Engineer: The binder covers a patch of strands on fungal ribosomal protein L35Ae, along with nearby loops and stretches near both ends of that chain. It is a 64-residue minibinder that meets this surface with two helices.

The target sequence is: MSSEQQGHRLYVKGRHLSYQRSKHATNPNTSLVKIEGVDDPKAASFYLGKKVAFVYRAKREVRGSNIRVIWGKVTRPHGNSGVVRAKFRNNLPPKSFGATVRVMLYPSNI

The starting binder is: GDDDTEEYLRLTYRLLRMFQRRLKMAEAQYKKDPSKANKRQVQIVKLQIKIAQDSIKEVKVLDQ

Modelled complex:
């Protein structure tokens, strides 16, 4: 796999780990995401500001499609293992814990 | 939401158009200089196009 040519992908896979929790506030529109191949905060910083899509299949069709999207954005690194915080426009469903999210590589800052 | 799905499609269509332009440039460069690197660049852009097309098909809504 050519790492310099990772741009052939439209997105990098991420995994929805959990909602962010704090002792003072529960922020269910903020989720922790483990980005594939990102193991430290420096590598995670590349993805700051990137859009994140949760793409899922719903039972009910809308306009002939049951595929739906919830958009979010990577806001900051979390911890020292390459996890990031992502704020989503709508809360991700709890069933999505462990599910894949798409960390979009475009539009590119570079 | 439905707006979020449409936004995803709009982004992917814009990327498809960008990759189609990049393919023309990559093929021209390979014609001028048929190196392994230029051949690989053509292959990568073709994959980007295929992935964009598949993503559109995945979420596209067509009433027939």
């Amino acid at each position: 796999m050519s790492s310099e040519q990772q741009g052939h992908r439209l997105y990098v896979k991420g995994r929805h780990l959990s909602y962010q929790r704090s002792k003072h506030a529960t922020n269910p529109n903020t989720s922790l995401v483990k980005i594939e191949g990102v193991d430290d905060p420096k590598a995670a910083s590349f993805y700051l500001g990137k859009k994140v899509a949760f793409v899922y299949r719903a039972k009910r069709e809308v306009r002939g499609s049951n595929i739906r999207v919830i958009w979010g954005k990577v806001t900051r690194p979390h911890g020292n293992s390459g996890v990031v915080r992502a704020k989503f426009r709508n809360n991700l469903p709890p069933k999505s814990f462990g599910a894949t999210v798409r960390v979009m590589l475009y539009p590119s800052n570079i | 939401g439905d707006d979020d799905t449409e936004e995803y499609l709009r982004l992917t269509y814009r990327l498809l158009r960008m990759f189609q332009r990049r393919l023309k440039m990559a093929e021209a460069q390979y014609k001028k200089d048929p190196s392994k690197a230029n051949k690989r660049q053509v292959q990568i852009v073709k994959l980007q196009i295929k992935i964009a097309q598949d993503s559109i098909k995945e979420v596209k809504v067509l009433d027939q």

What are the comparisons based on?

Analyst: Every structure and outcome here comes from computational prediction rather than measurement. Each candidate is compared with the parent, meaning the best design so far.

Engineer: Suppose L11E is introduced into the binder. What happens to its binding?

Analyst: It is predicted to weaken greatly, so the parent stays. L11, on the first helix, only grazes target W71, M104, Y106 and P107. With glutamate there, the binder has no reliable placement. A likely reason is that a charge is costly to bury among these largely nonpolar side chains.

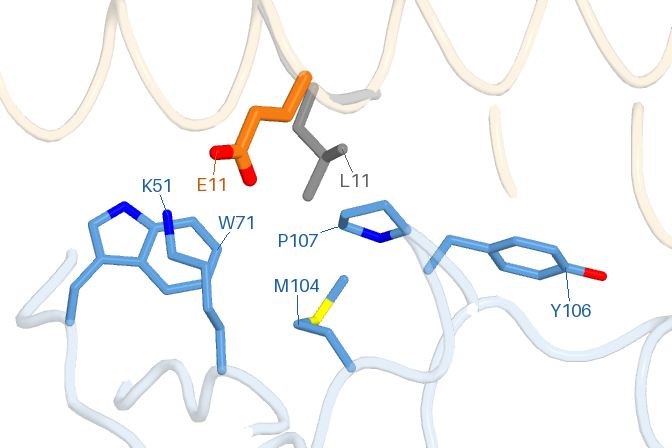
L11E is laid onto the parent's pose, with the old side chain gray, the new one orange, and target K51, W71, M104, Y106 and P107 blue. Here and below, any dashes link polar atoms that lie close in one sampled model; the description keeps to bonds found in a majority of the models.

Engineer: Would Q41R, V59A and V61G together be a step backward?

Analyst: No, the prediction is more like standing still, and they are not kept. Binder position 41, on the second helix, has no lasting contact either way. Position 59 trades packing against target I67 for a backbone hydrogen bond to S65, while loop position 61 loosens against S65. Binder E6 gains a salt bridge to target R63, so gains and losses may cancel.

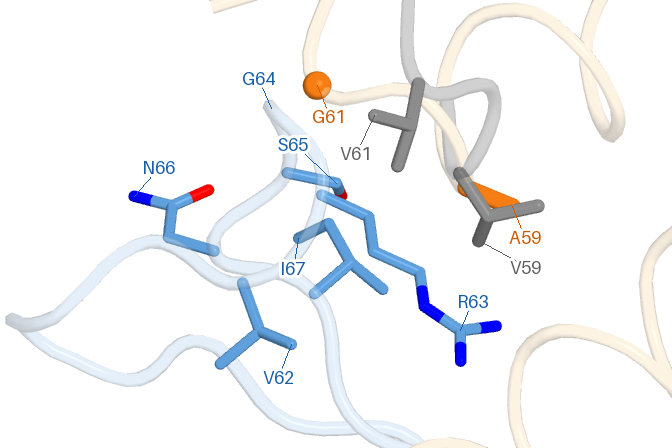
V59A and V61G are shown beside target R63, S65 and I67.

Engineer: Would Y8Q hurt the binder's grip on the target?

Analyst: Yes, predicted binding is far weaker, and the parent stands. Y8, on the first helix, lies against target A53, V55, V69, W71 and M104 and hydrogen-bonds to R102. The glutamine candidate has no dependable bound arrangement. Glutamine can hydrogen-bond too, but presumably cannot replace the ring across that hydrophobic surface.

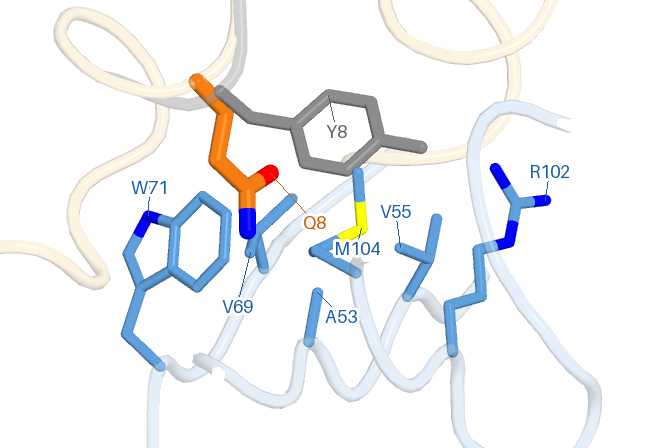
Y8Q is laid onto the parent's pose among target A53, V55, V69, W71, R102 and M104.

Engineer: Suppose the change is L11Y. What happens then?

Analyst: Binding is predicted to improve, and this candidate becomes the parent. Where leucine only brushed the surface, tyrosine rests on target W71 and M104 and hydrogen-bonds to the backbone of Y106. Its longer reach and uncharged polar tip seem to suit the site. Elsewhere, binder D4 picks up target I70, and binder Q48 adds packing with target L10 and a hydrogen bond to Y106.

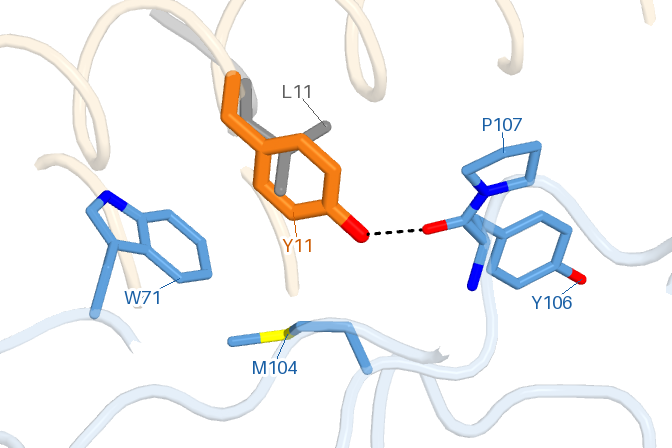
L11Y is shown with target W71, M104, Y106 and P107.

Engineer: Would E7F, L47V and D63E set the binder back?

Analyst: Yes, computed binding worsens sharply, with no trustworthy pose, so all are dropped. In the parent, E7 on the first helix forms salt bridges with target K51 and R89 and leans on W71. Binder L47 meets target H8, and binder D63 has no stable contact. Losing the charge at position 7 is a plausible cause, but this candidate cannot separate the changes.

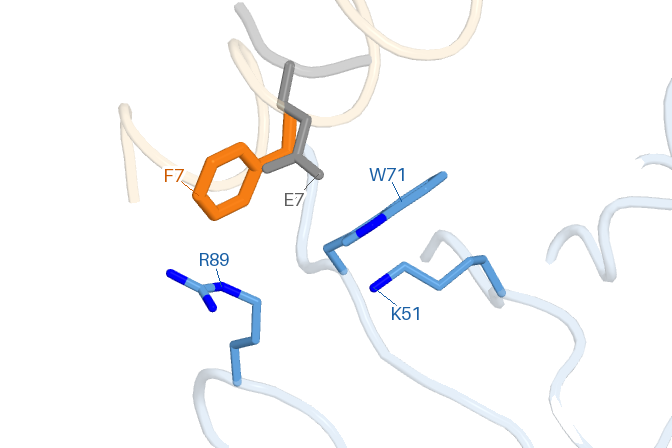
E7F is shown with target K51, W71 and R89.

Engineer: Would L47A alone loosen the grip?

Analyst: Yes, it is expected to weaken binding, so leucine stays. Alanine at this second-helix position still touches target H8, though the smaller side chain probably covers the ring less well. Binder Q48 also loses its packing with target L10, while binder E6 gains contact with target R63.

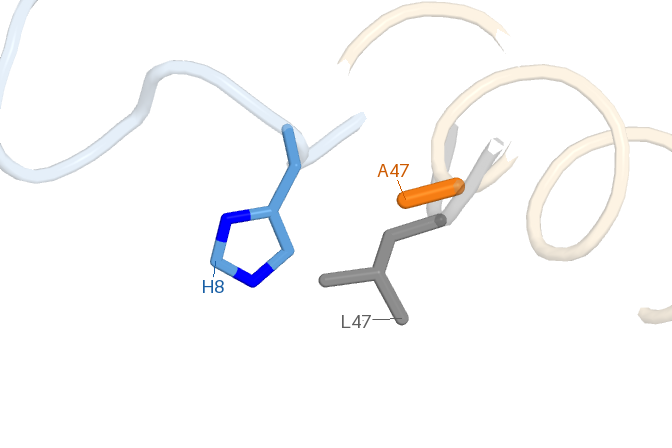
L47A is shown beside target H8.

Engineer: Suppose S55M goes in. How does binding respond?

Analyst: It improves in the prediction, making this the new parent. Serine, on the second helix, has no persistent contact, whereas methionine reaches the target's L10, Y11 and M104, apparently filling a nonpolar gap. The first helix gains too: the binder's own Y11 meets target S108, binder R14 hydrogen-bonds to the S108 backbone, and binder L15 meets target I110.

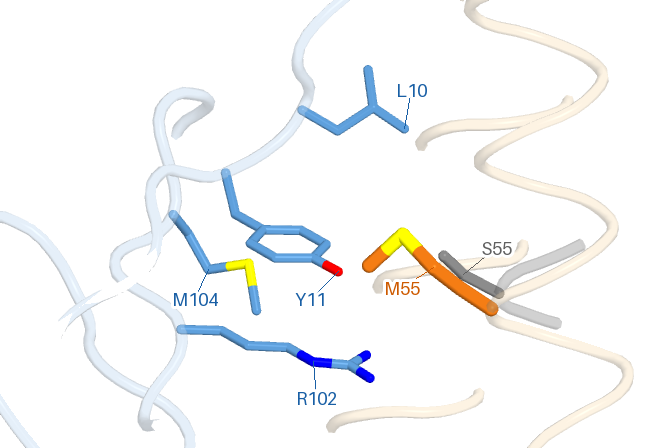
S55M is shown with target L10, Y11, R102 and M104.

Engineer: Would E6D be a step backward?

Analyst: No, modelled binding stays about level, and the parent is retained. E6, on the first helix, only skims target R63, and the shorter aspartate holds no regular contact, so there seems little to lose. Binder T5 gains packing with target V69, while binder V59 loses a backbone hydrogen bond to target S65.

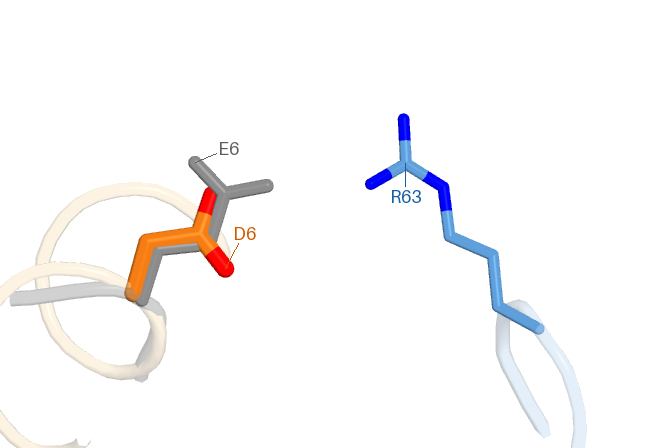
E6D is shown near target R63.

Engineer: Would a candidate with G1S, V59M and V61G hurt the grip?

Analyst: No, it is predicted to improve it, and all three carry forward. At the end of the second helix, M59 retains the contact with target I67 and a backbone hydrogen bond to S65, and also reaches V69. Binder S1 only brushes the target, as glycine did. Position 61 goes from packing against target G64 to grazing S65, and binder M55 loses target L10 and M104. The added nonpolar reach at 59 may help, but no candidate isolates it.

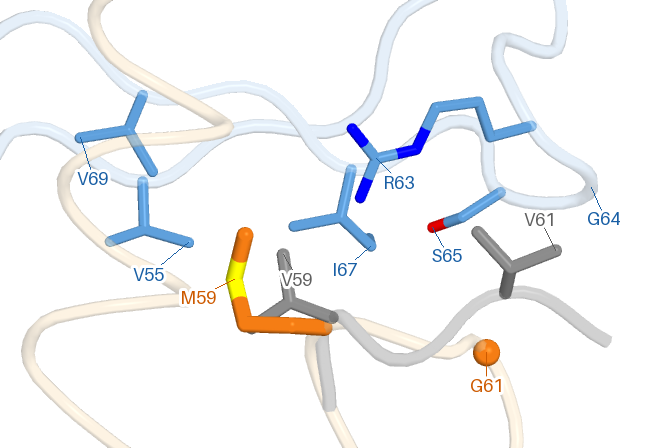
V59M and V61G are shown with target G64, S65, I67 and V69.

Engineer: Suppose E6Y, Q48V and A52M are introduced together. What follows?

Analyst: Predicted binding falls steeply, so the parent stays. Position 6 gives up the salt bridge it has with target R63 in this parent. On the second helix, V48 still sits against target H8 and L10 but cannot make glutamine's hydrogen bonds to Y106 and the G7 backbone. Binder M52 and M55 gain packing with target L10, while binder R14 loses target I110. The extra nonpolar contact apparently fails to repay the lost polar bonds, though no single change can be blamed.

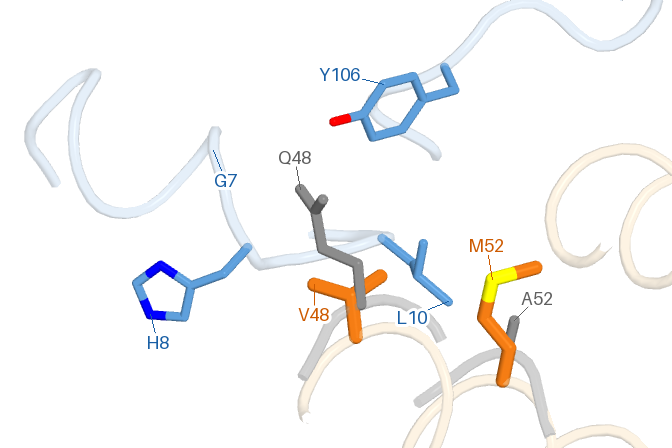
Q48V and A52M are shown with target G7, H8, L10 and Y106.

Engineer: Would L15F be a setback?

Analyst: Yes, a large one in predicted binding, and it is not kept. L15, on the first helix, nestles against target Y106 and I110. Phenylalanine keeps both and adds target L10, which binder M55 also regains. The contacts don't explain the loss, although the bulkier ring might crowd the site.

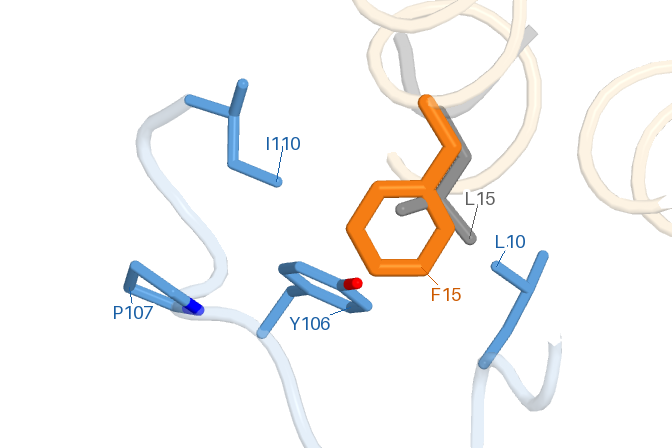
L15F is shown with target L10, Y106, P107 and I110.

Engineer: Would D2L, Q43E and I51H weaken the binder's hold?

Analyst: No, binding is expected to hold steady, and the parent remains. Binder L2 settles against target V62 and R68, which aspartate only grazed, and position 43 makes no consistent contact either way. On the second helix, H51 preserves the packing with target H8 and L10 and adds a hydrogen bond to H8. Binder M55 regains target L10, but binder R14 loses its bond to the target S108 backbone. Individual effects could be small or offsetting.

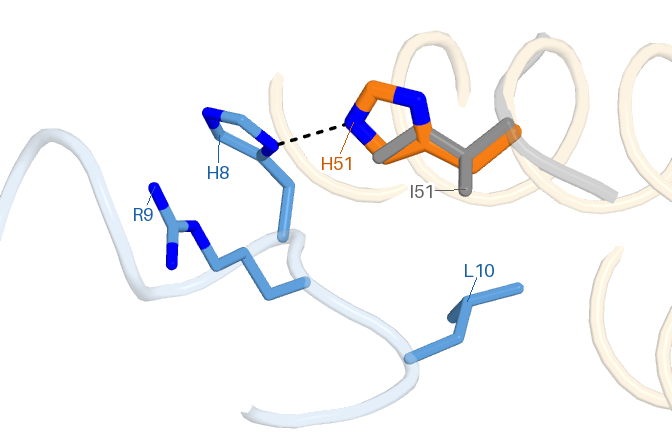
I51H is shown with target H8, R9 and L10.

Engineer: Suppose M55L is made. What happens to binding?

Analyst: Little change is predicted, so methionine stays. In this parent it rests against target Y11, while leucine lightly touches target L10, Y11 and R102. Given the earlier gain over serine, a sizeable nonpolar side chain may matter more here than its exact shape.

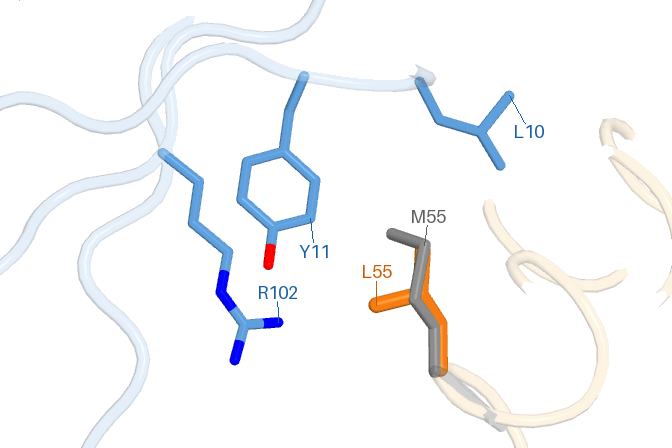
M55L is shown with target L10, Y11 and R102.

Engineer: Would R40Y be a step backward?

Analyst: No, computed binding hardly moves, and the parent is unchanged. R40, on the second helix, lies against target E4 and hydrogen-bonds to its backbone. Tyrosine makes no lasting contact, which suggests that this interaction near the start of the target chain contributes little.

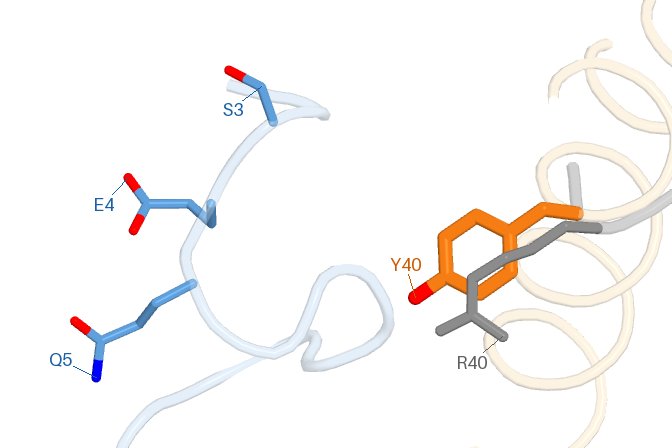
R40Y is shown near target S3, E4 and Q5.

Engineer: Would F19L hurt the grip?

Analyst: No, predicted binding is about the same, and the change is not carried forward. F19, on the first helix, contacts target L10 and Y106, and leucine keeps only L10. Neighbours may compensate, since binder L15 now reaches target L10 and binder R22 hydrogen-bonds to target Y106.

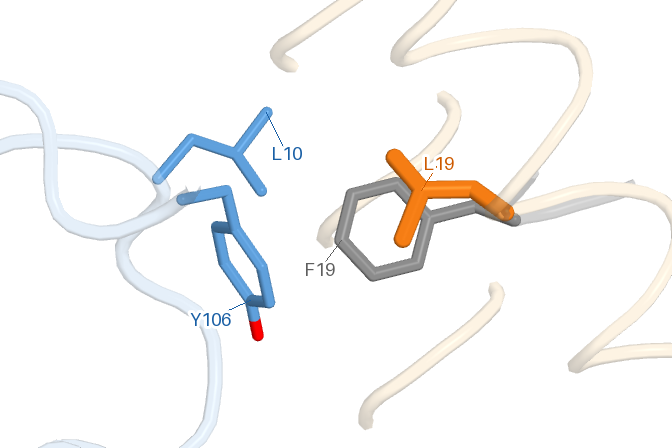
F19L is shown with target L10 and Y106.

Engineer: Suppose R40K is introduced. What does that do?

Analyst: The prediction shows little change, so the parent stays. Lysine keeps the positive charge but loses arginine's packing and hydrogen bond with target E4. As with tyrosine, that contact appears dispensable.

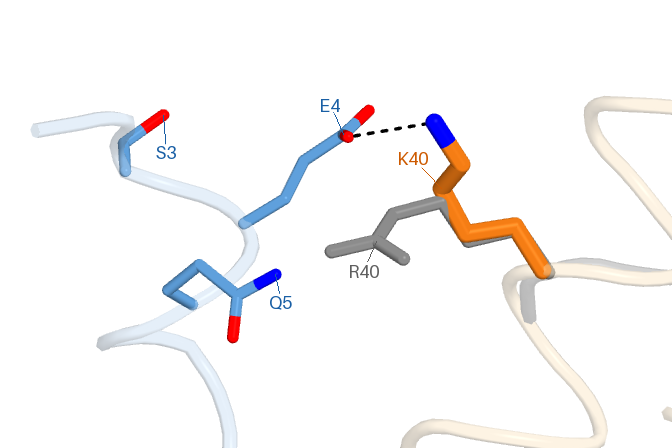
R40K is shown near target S3, E4 and Q5.

Engineer: Which design comes out best overall?

Analyst: The one carrying G1S, L11Y, S55M, V59M and V61G. Its predicted binding is far better than the starting binder's, and its interface is modelled with confidence.

Its sequence is: SDDDTEEYLRYTYRLLRMFQRRLKMAEAQYKKDPSKANKRQVQIVKLQIKIAQDMIKEMKGLDQ

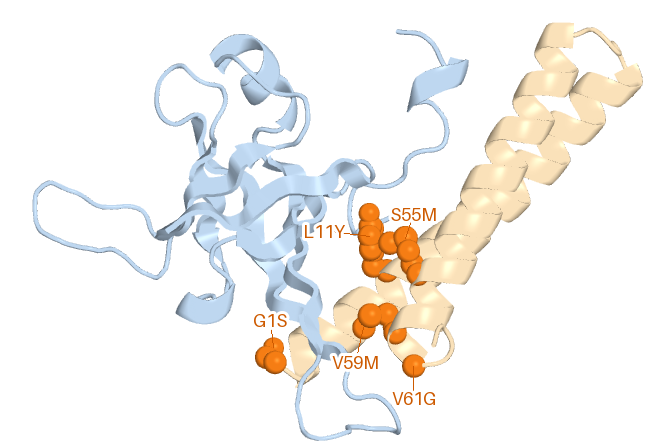
The whole complex is shown with the target pale blue, the binder pale orange, and side chains that differ from the start as orange spheres.

Engineer: So what does this target want from a binder?

Analyst: On the first helix, the predictions favor tyrosines at 8 and 11, which cover the nonpolar surface around target W71 and M104 while also making hydrogen bonds. They favor leucine at 15, against target Y106 and I110. Acidic binder residues D4 and E7 pair with target R89, and E7 with K51 too, though neither is tested alone.

On the second helix, they favor leucine at 47 against target H8 and methionine or leucine at 55 near target Y11. A hydrogen-bonding glutamine at 48 and a methionine at 59 also look useful, but that evidence comes from grouped changes. There is more freedom at binder position 40, while 6 accepts aspartate and 19 accepts leucine.

The predictions argue against a negative charge at 11, losing the ring at 8, phenylalanine at 15 and alanine at 47. Less certainly, they argue against trading the polar bonds of binder E7 and Q48 for nonpolar side chains.